# Minibinder design against UPF0235 protein C4576_29485

The target was the bacterial UPF0235 protein C4576_29485.

Target sequence: MLKVKLVPRSSRNQIIGKEGGIYRIKITAPPVEGKANNALIEYLSGLLEVPKGMVLILSGETSRMKILGVAGLSAEELQRRLDSAMP

Starting binder sequence: GLILNPRQFARAFARFAREHGIPFEIVTLADDNGPIELFDFKEMTADELRALLAEHRRWLANQ

Predicted starting complex, target first:
């Protein structure tokens, strides 16, 4: 089970590291409802090479804790792409 | 209807998907503001995922 840490208000969207199975992510969008969510969806869509329509917010649209769903991607490919994006 | 915080939602949705025999993996996103969980549904189209979510939300509303 993998964990990713989202860091708002960074200078660019990027994965900044992985510790204990947790990926730390910086997202540049302001912490305004909708904008941070869209930035996260777009970043993951590009990183995971899936259309934006395959990345859904399942719960927590207005919450600090968010649950997202990704369709049509194998677990091995997901992990490979996250690992490849680390510095 | 049940009102769940996102952590409770994730547990309930994971159980719901498992009971429906739907394979998935979880990637947890962790933000300084709070955790984010990403469910990876490898054998499902986006339309099927939307339908599963809608079914789960209907179930929660009727509790």
């Amino acid at each position: 089970m993998l964990k990713v840490k989202l860091v708002p208000r960074s200078s660019r969207n990027q994965i900044i590291g992985k510790e204990g199975g947790i990926y730390r992510i910086k997202i540049t969008a302001p912490p305004v409802e909708g904008k941070a969510n869209n930035a996260l969806i777009e970043y993951l869509s590009g990183l995971l090479e899936v259309p934006k329509g395959m990345v859904l917010i399942l719960s927590g649209e207005t919450s600090r804790m968010k649950i997202l769903g990704v369709a049509g991607l194998s677990a091995e490919e997901l992990q490979r792409r996250l690992d490849s994006a680390m510095p | 209807g049940l009102i769940l915080n996102p952590r409770q939602f994730a547990r309930a949705f994971a159980r719901f998907a498992r009971e429906h025999g739907i394979p998935f993996e979880i990637v947890t996103l962790a933000d300084d503001n709070g955790p984010i969980e990403l469910f990876d549904f490898k054998e499902m189209t986006a339309d099927e995922l939307r339908a599963l979510l809608a079914e789960h939300r209907r179930w929660l509303a009727n509790q």

Both the structures and the binding changes were computed rather than measured, reflecting how a structure prediction model judged each variant's interface.

## The strands and their flanking helices

L38V, in the binder's second strand, scored below its parent, the starting design. The leucine had rested against target L68, G69 and V70, whereas the variant could not be placed reliably. Valine is shorter and may have failed to reach this nonpolar surface.

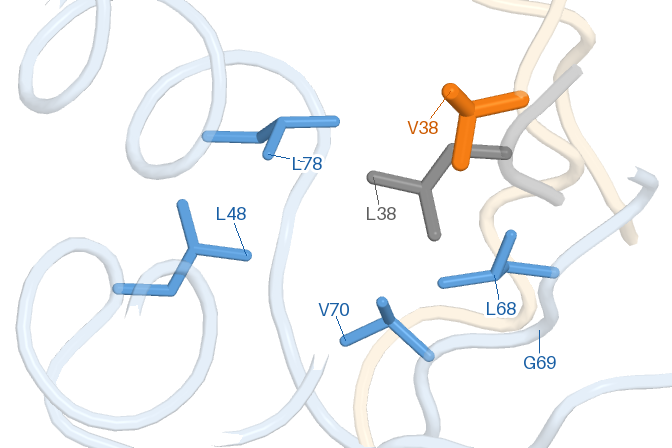
L38V laid onto the parent's pose near target L68, G69 and V70, with the old side chain gray, the new one orange and target residues blue. Only one of the repeated predictions is pictured each time, with dashes for its possible hydrogen bonds; the text counts only contacts that most of the models share.

I22P, in a binder loop, was disfavored by the calculation. The isoleucine had no consistent target contact and the variant's placement was uncertain, so contacts did not explain the result. Proline may have constrained the binder's own backbone unfavorably.

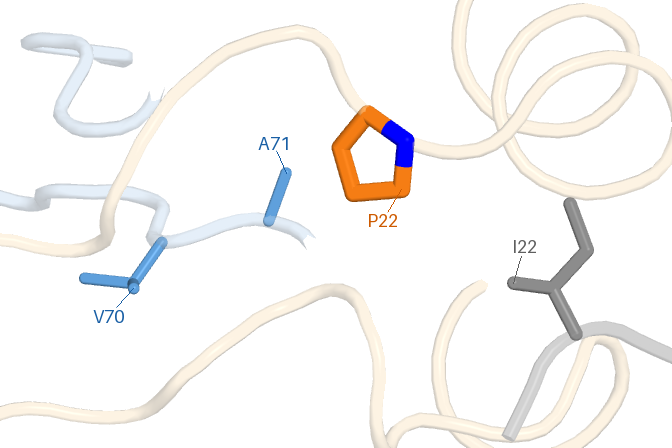
I22P laid onto the parent's pose, with target V70 and A71.

In the binder's second helix, L49V was predicted to diminish binding. The leucine had met target L56 and G69, and no dependable pose emerged without it. Valine's shorter reach or its poorer fit to a helix could have been responsible.

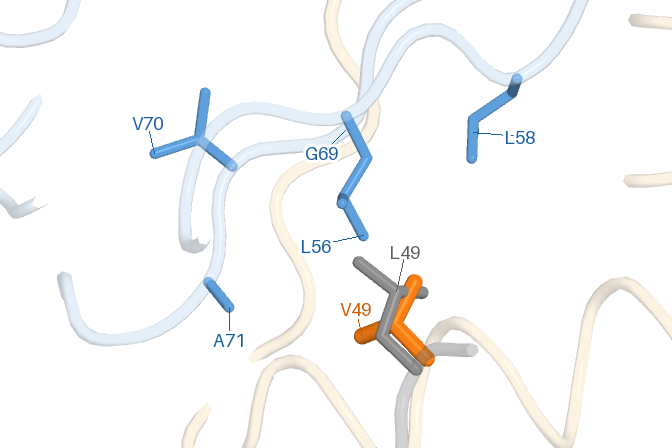
L49V with target L56, L58 and G69.

V27Q, in the first strand, made the binder less likely to bind, by the model. The valine had been modelled among target L2, L78 and L82. A polar amide would plausibly sit poorly among leucines, although the variant's pose was too uncertain to confirm this.

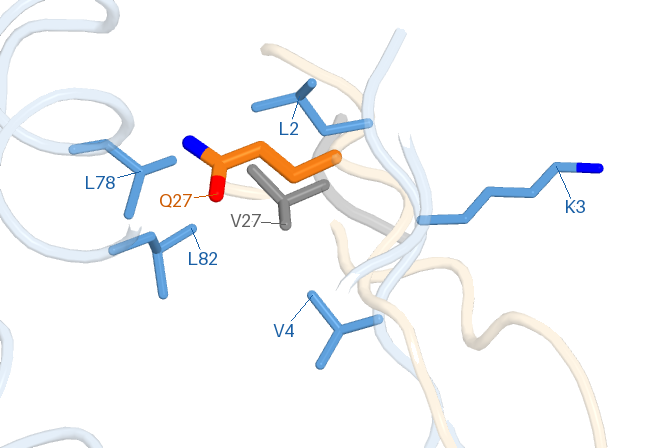
V27Q laid onto the parent's pose near target L2, L78 and L82.

The calculation disfavored A10N, in the binder's first helix. Alanine's methyl group had lain against target I67, and the variant had no trustworthy placement. Asparagine may have been too polar for that contact.

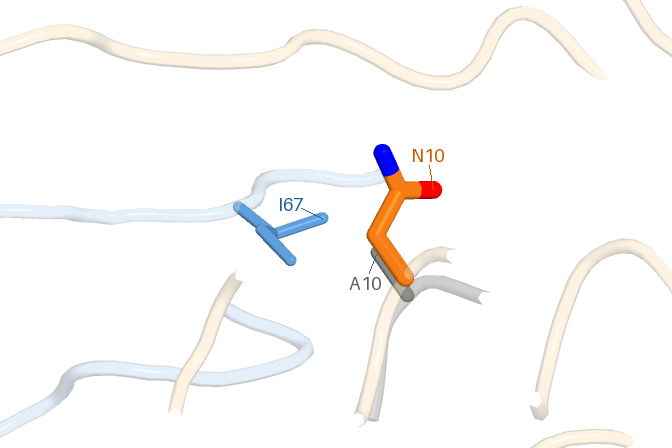
A10N beside target I67.

D32E, in the loop between the binder's strands, scored about level with the parent and was not kept. The aspartate had formed a salt bridge with target K5, a backbone hydrogen bond with L6 and a contact with V7. Glutamate preserved the charge, but an uncertain pose left the fate of those interactions unknown.

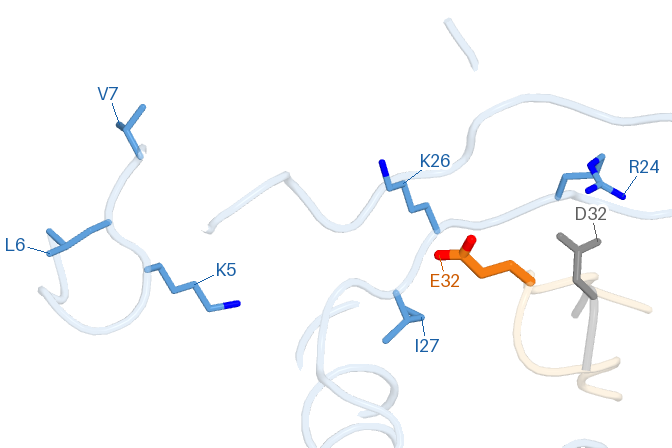
D32E with target K5, L6 and V7.

I26T, in the binder's first strand, scored below the parent. The isoleucine had no stable partner on the target, and the variant could not be positioned with confidence. Any cost may have arisen within the binder's own fold.

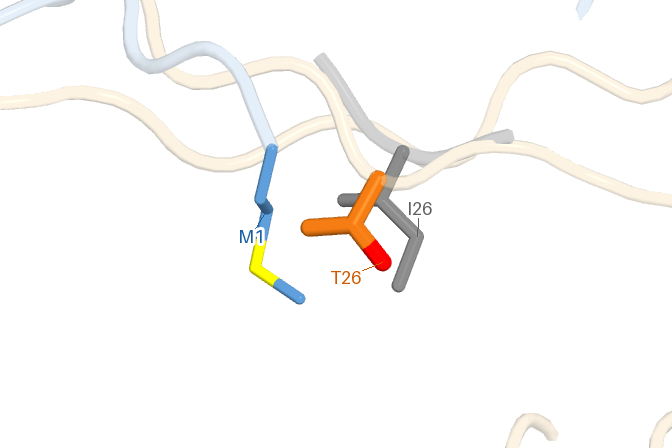
I26T laid onto the parent's pose, with target M1.

F39T, in the binder's second strand, was predicted to diminish binding. The phenylalanine had lain against target L58 and I67 while its backbone hydrogen-bonded to L68 and V70. The variant gave no reliable pose. Threonine suits a strand, but probably could not replace the ring's broad nonpolar surface.

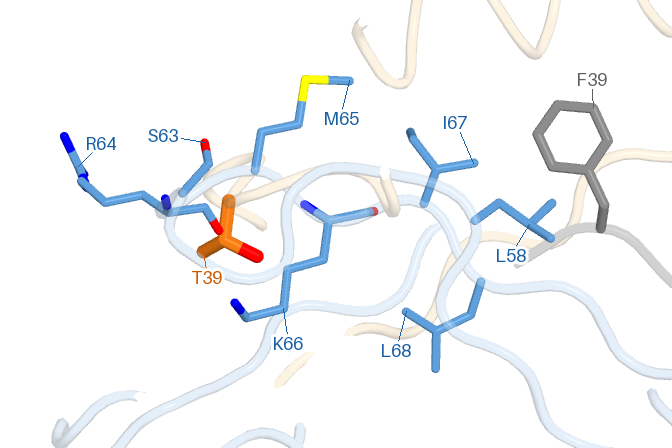
F39T laid onto the parent's pose near target L58, I67 and L68.

## The strand pairing and the target's G72–S74 loop

A30Q, made in the first strand of the still unchanged starting design, was favored by the calculation and became the parent. The alanine had made backbone hydrogen bonds with target V4, K5 and L6. The glutamine instead paired with the backbone of target Y23 and I25 and leaned against R24. Binder L29 also gained contact with target Y23, while binder L38 lost target G69. Because the new hydrogen bonds ran through the backbone, the benefit may have come from pairing with a different target strand more than from the amide itself.

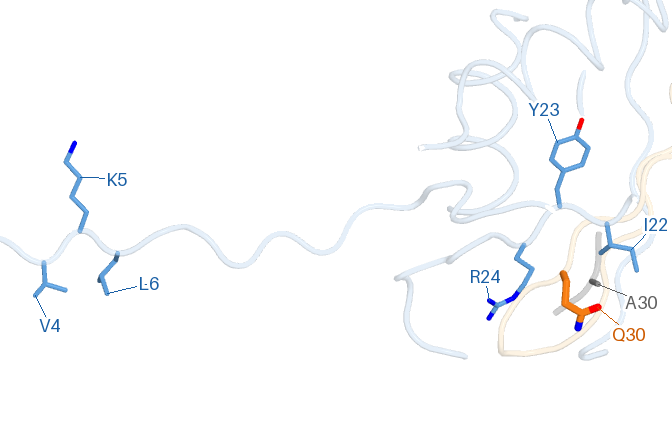
A30Q with target V4, K5, L6, Y23 and R24.

K42P, in the loop after the binder's second strand, scored far above the parent and was carried forward. The lysine had rested on target S74, whereas proline only grazed G72, L73 and S74. Nearby, binder L38 regained target G69 and binder D40 gained target V70, although binder E25 lost target A75. With so little direct contact, proline may have acted by holding the loop in a shape that seated the adjoining strand.

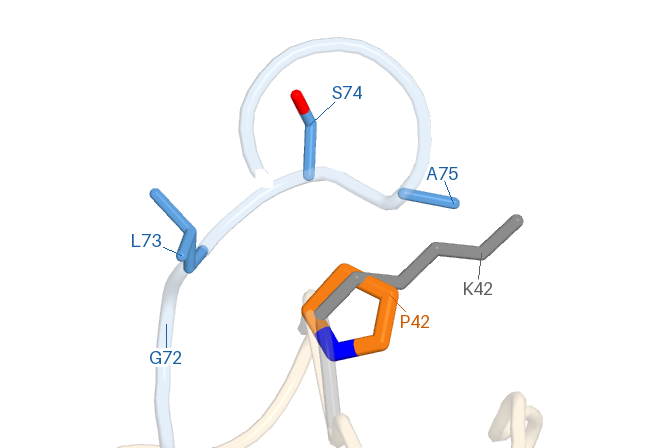
K42P beside target G72, L73 and S74.

D40V, in the binder's second strand, was predicted to boost binding and joined A30Q and K42P in the parent. The aspartate had touched target V70 and L78 and hydrogen-bonded to the backbone of A75. Valine gave up that bond and nestled against target S74, A75 and L78. Binder E25, V27 and P42 picked up target A75, Q79 and S74, respectively, while binder L38 lost target G69 and V70. A nonpolar, strand-favoring side chain probably suited the surface around target L78 better than a charge did.

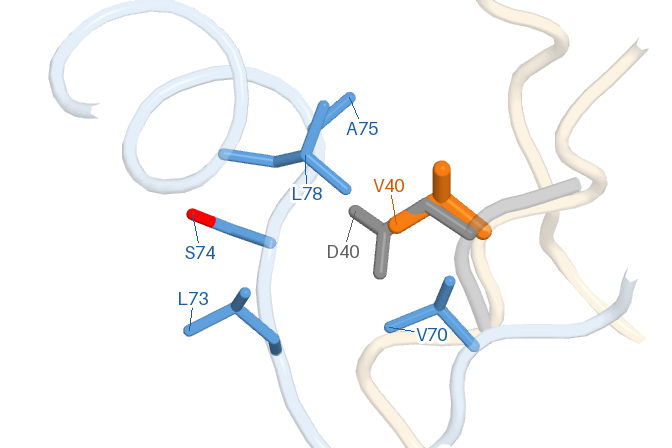
D40V with target V70, S74, A75 and L78.

## The first strand and second helix

T28K, in the first strand, left the binder about as likely to bind, by the model, and was not adopted. Both residues touched target I22 and made a backbone hydrogen bond with Y23. That pairing apparently mattered more than the side chain's length or charge.

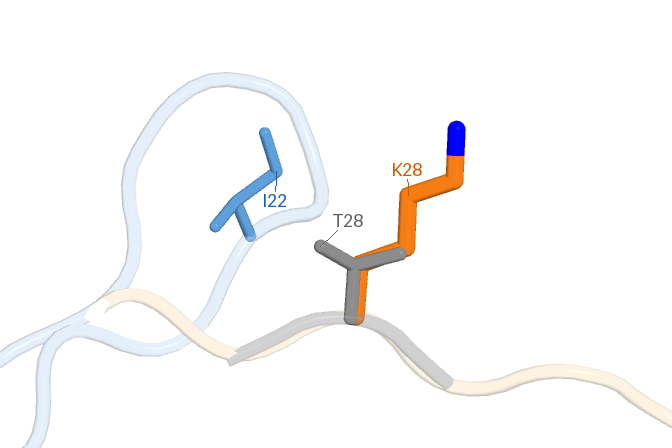
T28K beside target I22.

The calculation was largely indifferent to R50D, in the binder's second helix, so the parent stood. The arginine had hydrogen-bonded to the backbone of target G53 and lain against L56, while aspartate merely brushed L56. Tolerance of a shorter, oppositely charged residue suggested that those contacts contributed little.

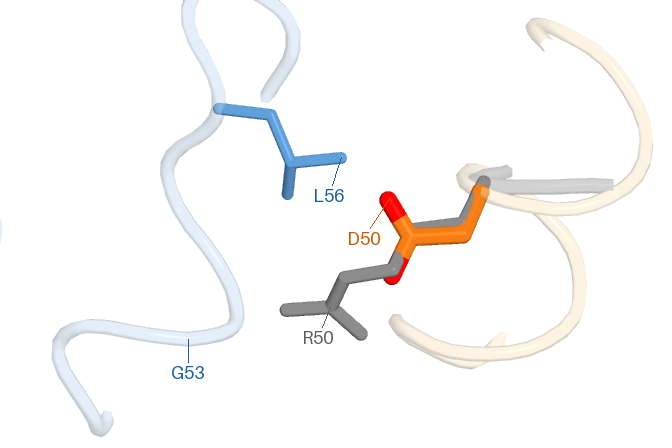
R50D with target G53 and L56.

E25Y, in the binder's first strand, was disfavored by the calculation. The glutamate had touched target A75. Tyrosine kept that contact, added S74 and hydrogen-bonded to the backbone of L73, S74 and A75. However, binder V27, L38 and V40 lost target Q79, L78 and S74, respectively. The ring may have made its own contacts at the expense of more useful packing nearby.

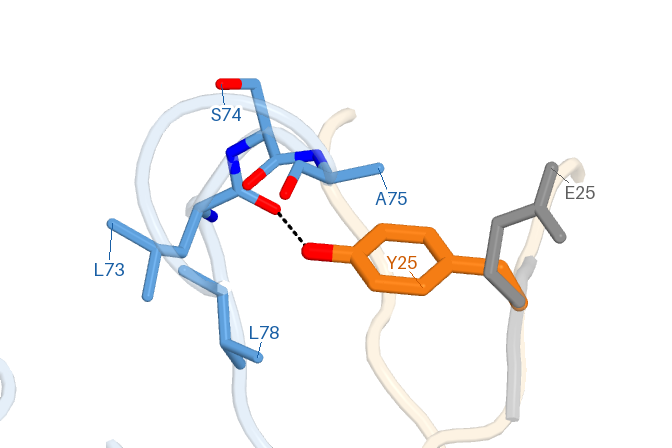
E25Y with target L73, S74, A75 and L78.

L49Q, in the binder's second helix, scored about the same as the parent and was not retained. Glutamine preserved leucine's contacts with target L56 and G69, added A71 and hydrogen-bonded to the backbone of M54 and V70. Binder L53 also gained target L56. Set beside L49V, albeit on a different parent, this suggested that reach mattered here and that a polar tip was acceptable when it found partners.

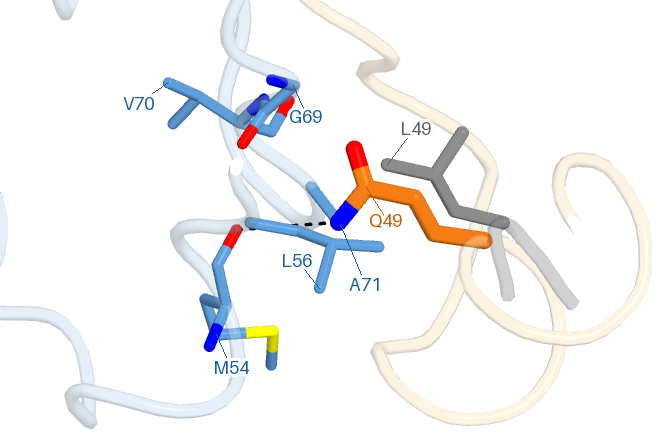
L49Q with target M54, L56, G69, V70 and A71.

## The first helix, connecting loop and second strand

With A10I in its first helix, the binder was less likely to bind, by the model. Isoleucine still met target I67, as alanine had, but binder P6 lost target G60 and I67, and binder E37 also lost I67. Branching close to the backbone may have nudged the helix away.

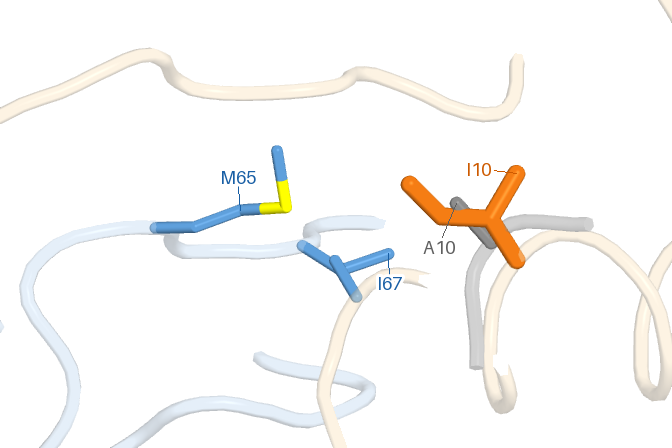
A10I with target M65 and I67.

A10Y, at the same position, left predicted binding essentially unchanged, and alanine was retained. Tyrosine kept the contact with target I67, and binder I36 gained target L68. Binder E37 lost target M65, binder F39 lost target L58, and binder R57 lost its hydrogen bond to that leucine's backbone. Size alone therefore could not explain the asparagine and isoleucine results; polarity and shape may have mattered more.

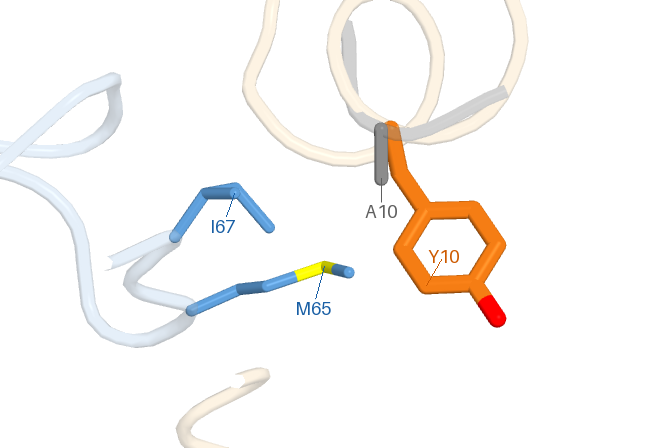
A10Y with target M65 and I67.

D32E, tried in the binder's connecting loop on the current parent, made no clear difference to the calculation and was left out. The aspartate now only skimmed target R24, I25 and K26, and glutamate only I25. Neither acid seemed engaged enough for its length to matter.

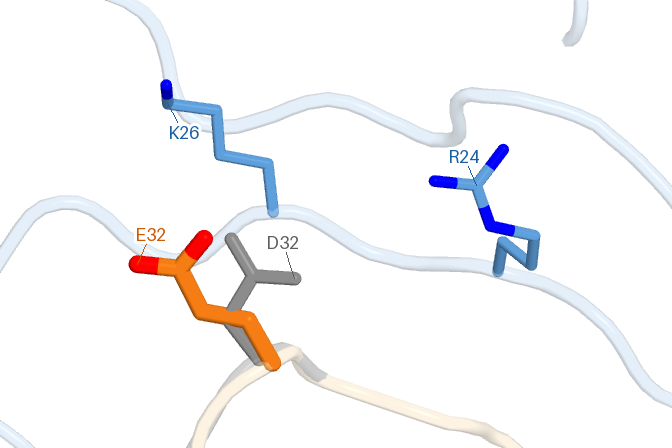
D32E with target R24 and K26.

L38Y, in the binder's second strand, was predicted to diminish binding sharply. The leucine had sat against target L68 and L78, whereas tyrosine met L44, L68 and V70. Binder Q30 gained target R24, but binder P6 and L49 lost target G60 and L56, respectively. The larger ring and its hydroxyl may have fitted this nonpolar site poorly, disturbing both helices. Together with L38V, this pointed to a narrow preference for leucine's size and shape.

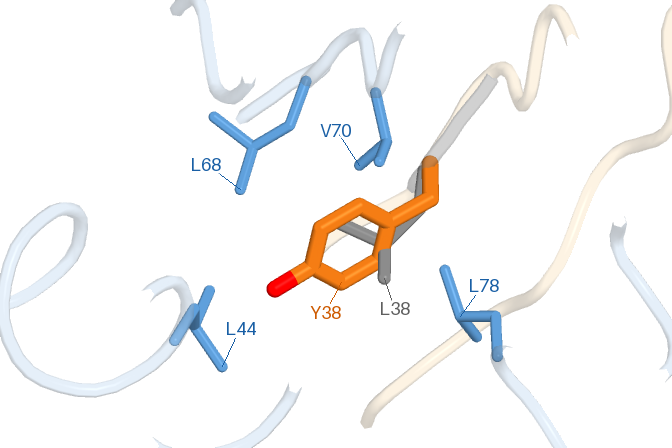
L38Y with target L44, L68, V70 and L78.

## The whole interface

The best design combined A30Q, D40V and K42P. It scored far above the starting design, and its interface was predicted with confidence.

Final binder sequence: GLILNPRQFARAFARFAREHGIPFEIVTLQDDNGPIELFVFPEMTADELRALLAEHRRWLANQ

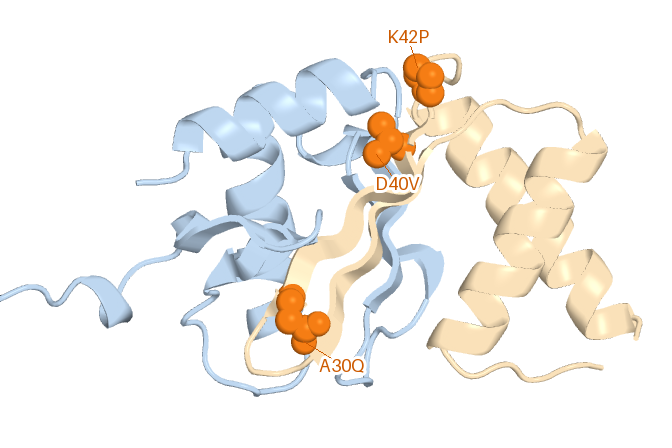
The final complex, with the target pale blue, the binder pale orange and the side chains changed by A30Q, D40V and K42P as orange spheres.

The predictions favored a binder that paired its backbone with two target strands. Binder T28 and Q30 bonded to target Y23 and I25, while binder P35, E37, F39 and F41 ran along target K66, L68, V70 and G72. Glutamine was preferred to alanine at binder position 30, and proline at 42 brought the largest gain, perhaps by shaping the loop.

Around this pairing, the model favored closely fitted nonpolar side chains on the binder: valine at 27 and 40 and leucine at 38 around target L78, and phenylalanine at 39 against target L58 and I67. Binder position 49 accepted leucine or glutamine against target L56 and G69, and position 10 accepted alanine or tyrosine against target I67. Positions 28, 32 and 50 tolerated the substitutions tried.

The binder changes that the predictions argued against were valine at 38 or 49, tyrosine at 25 and especially 38, polar replacements at 26, 27 or 39, a return to aspartate at 40, asparagine or isoleucine at 10, and proline at 22. Extra hydrogen bonds did not by themselves improve predicted binding, which appeared to depend more on strand pairing and the nonpolar fit around it.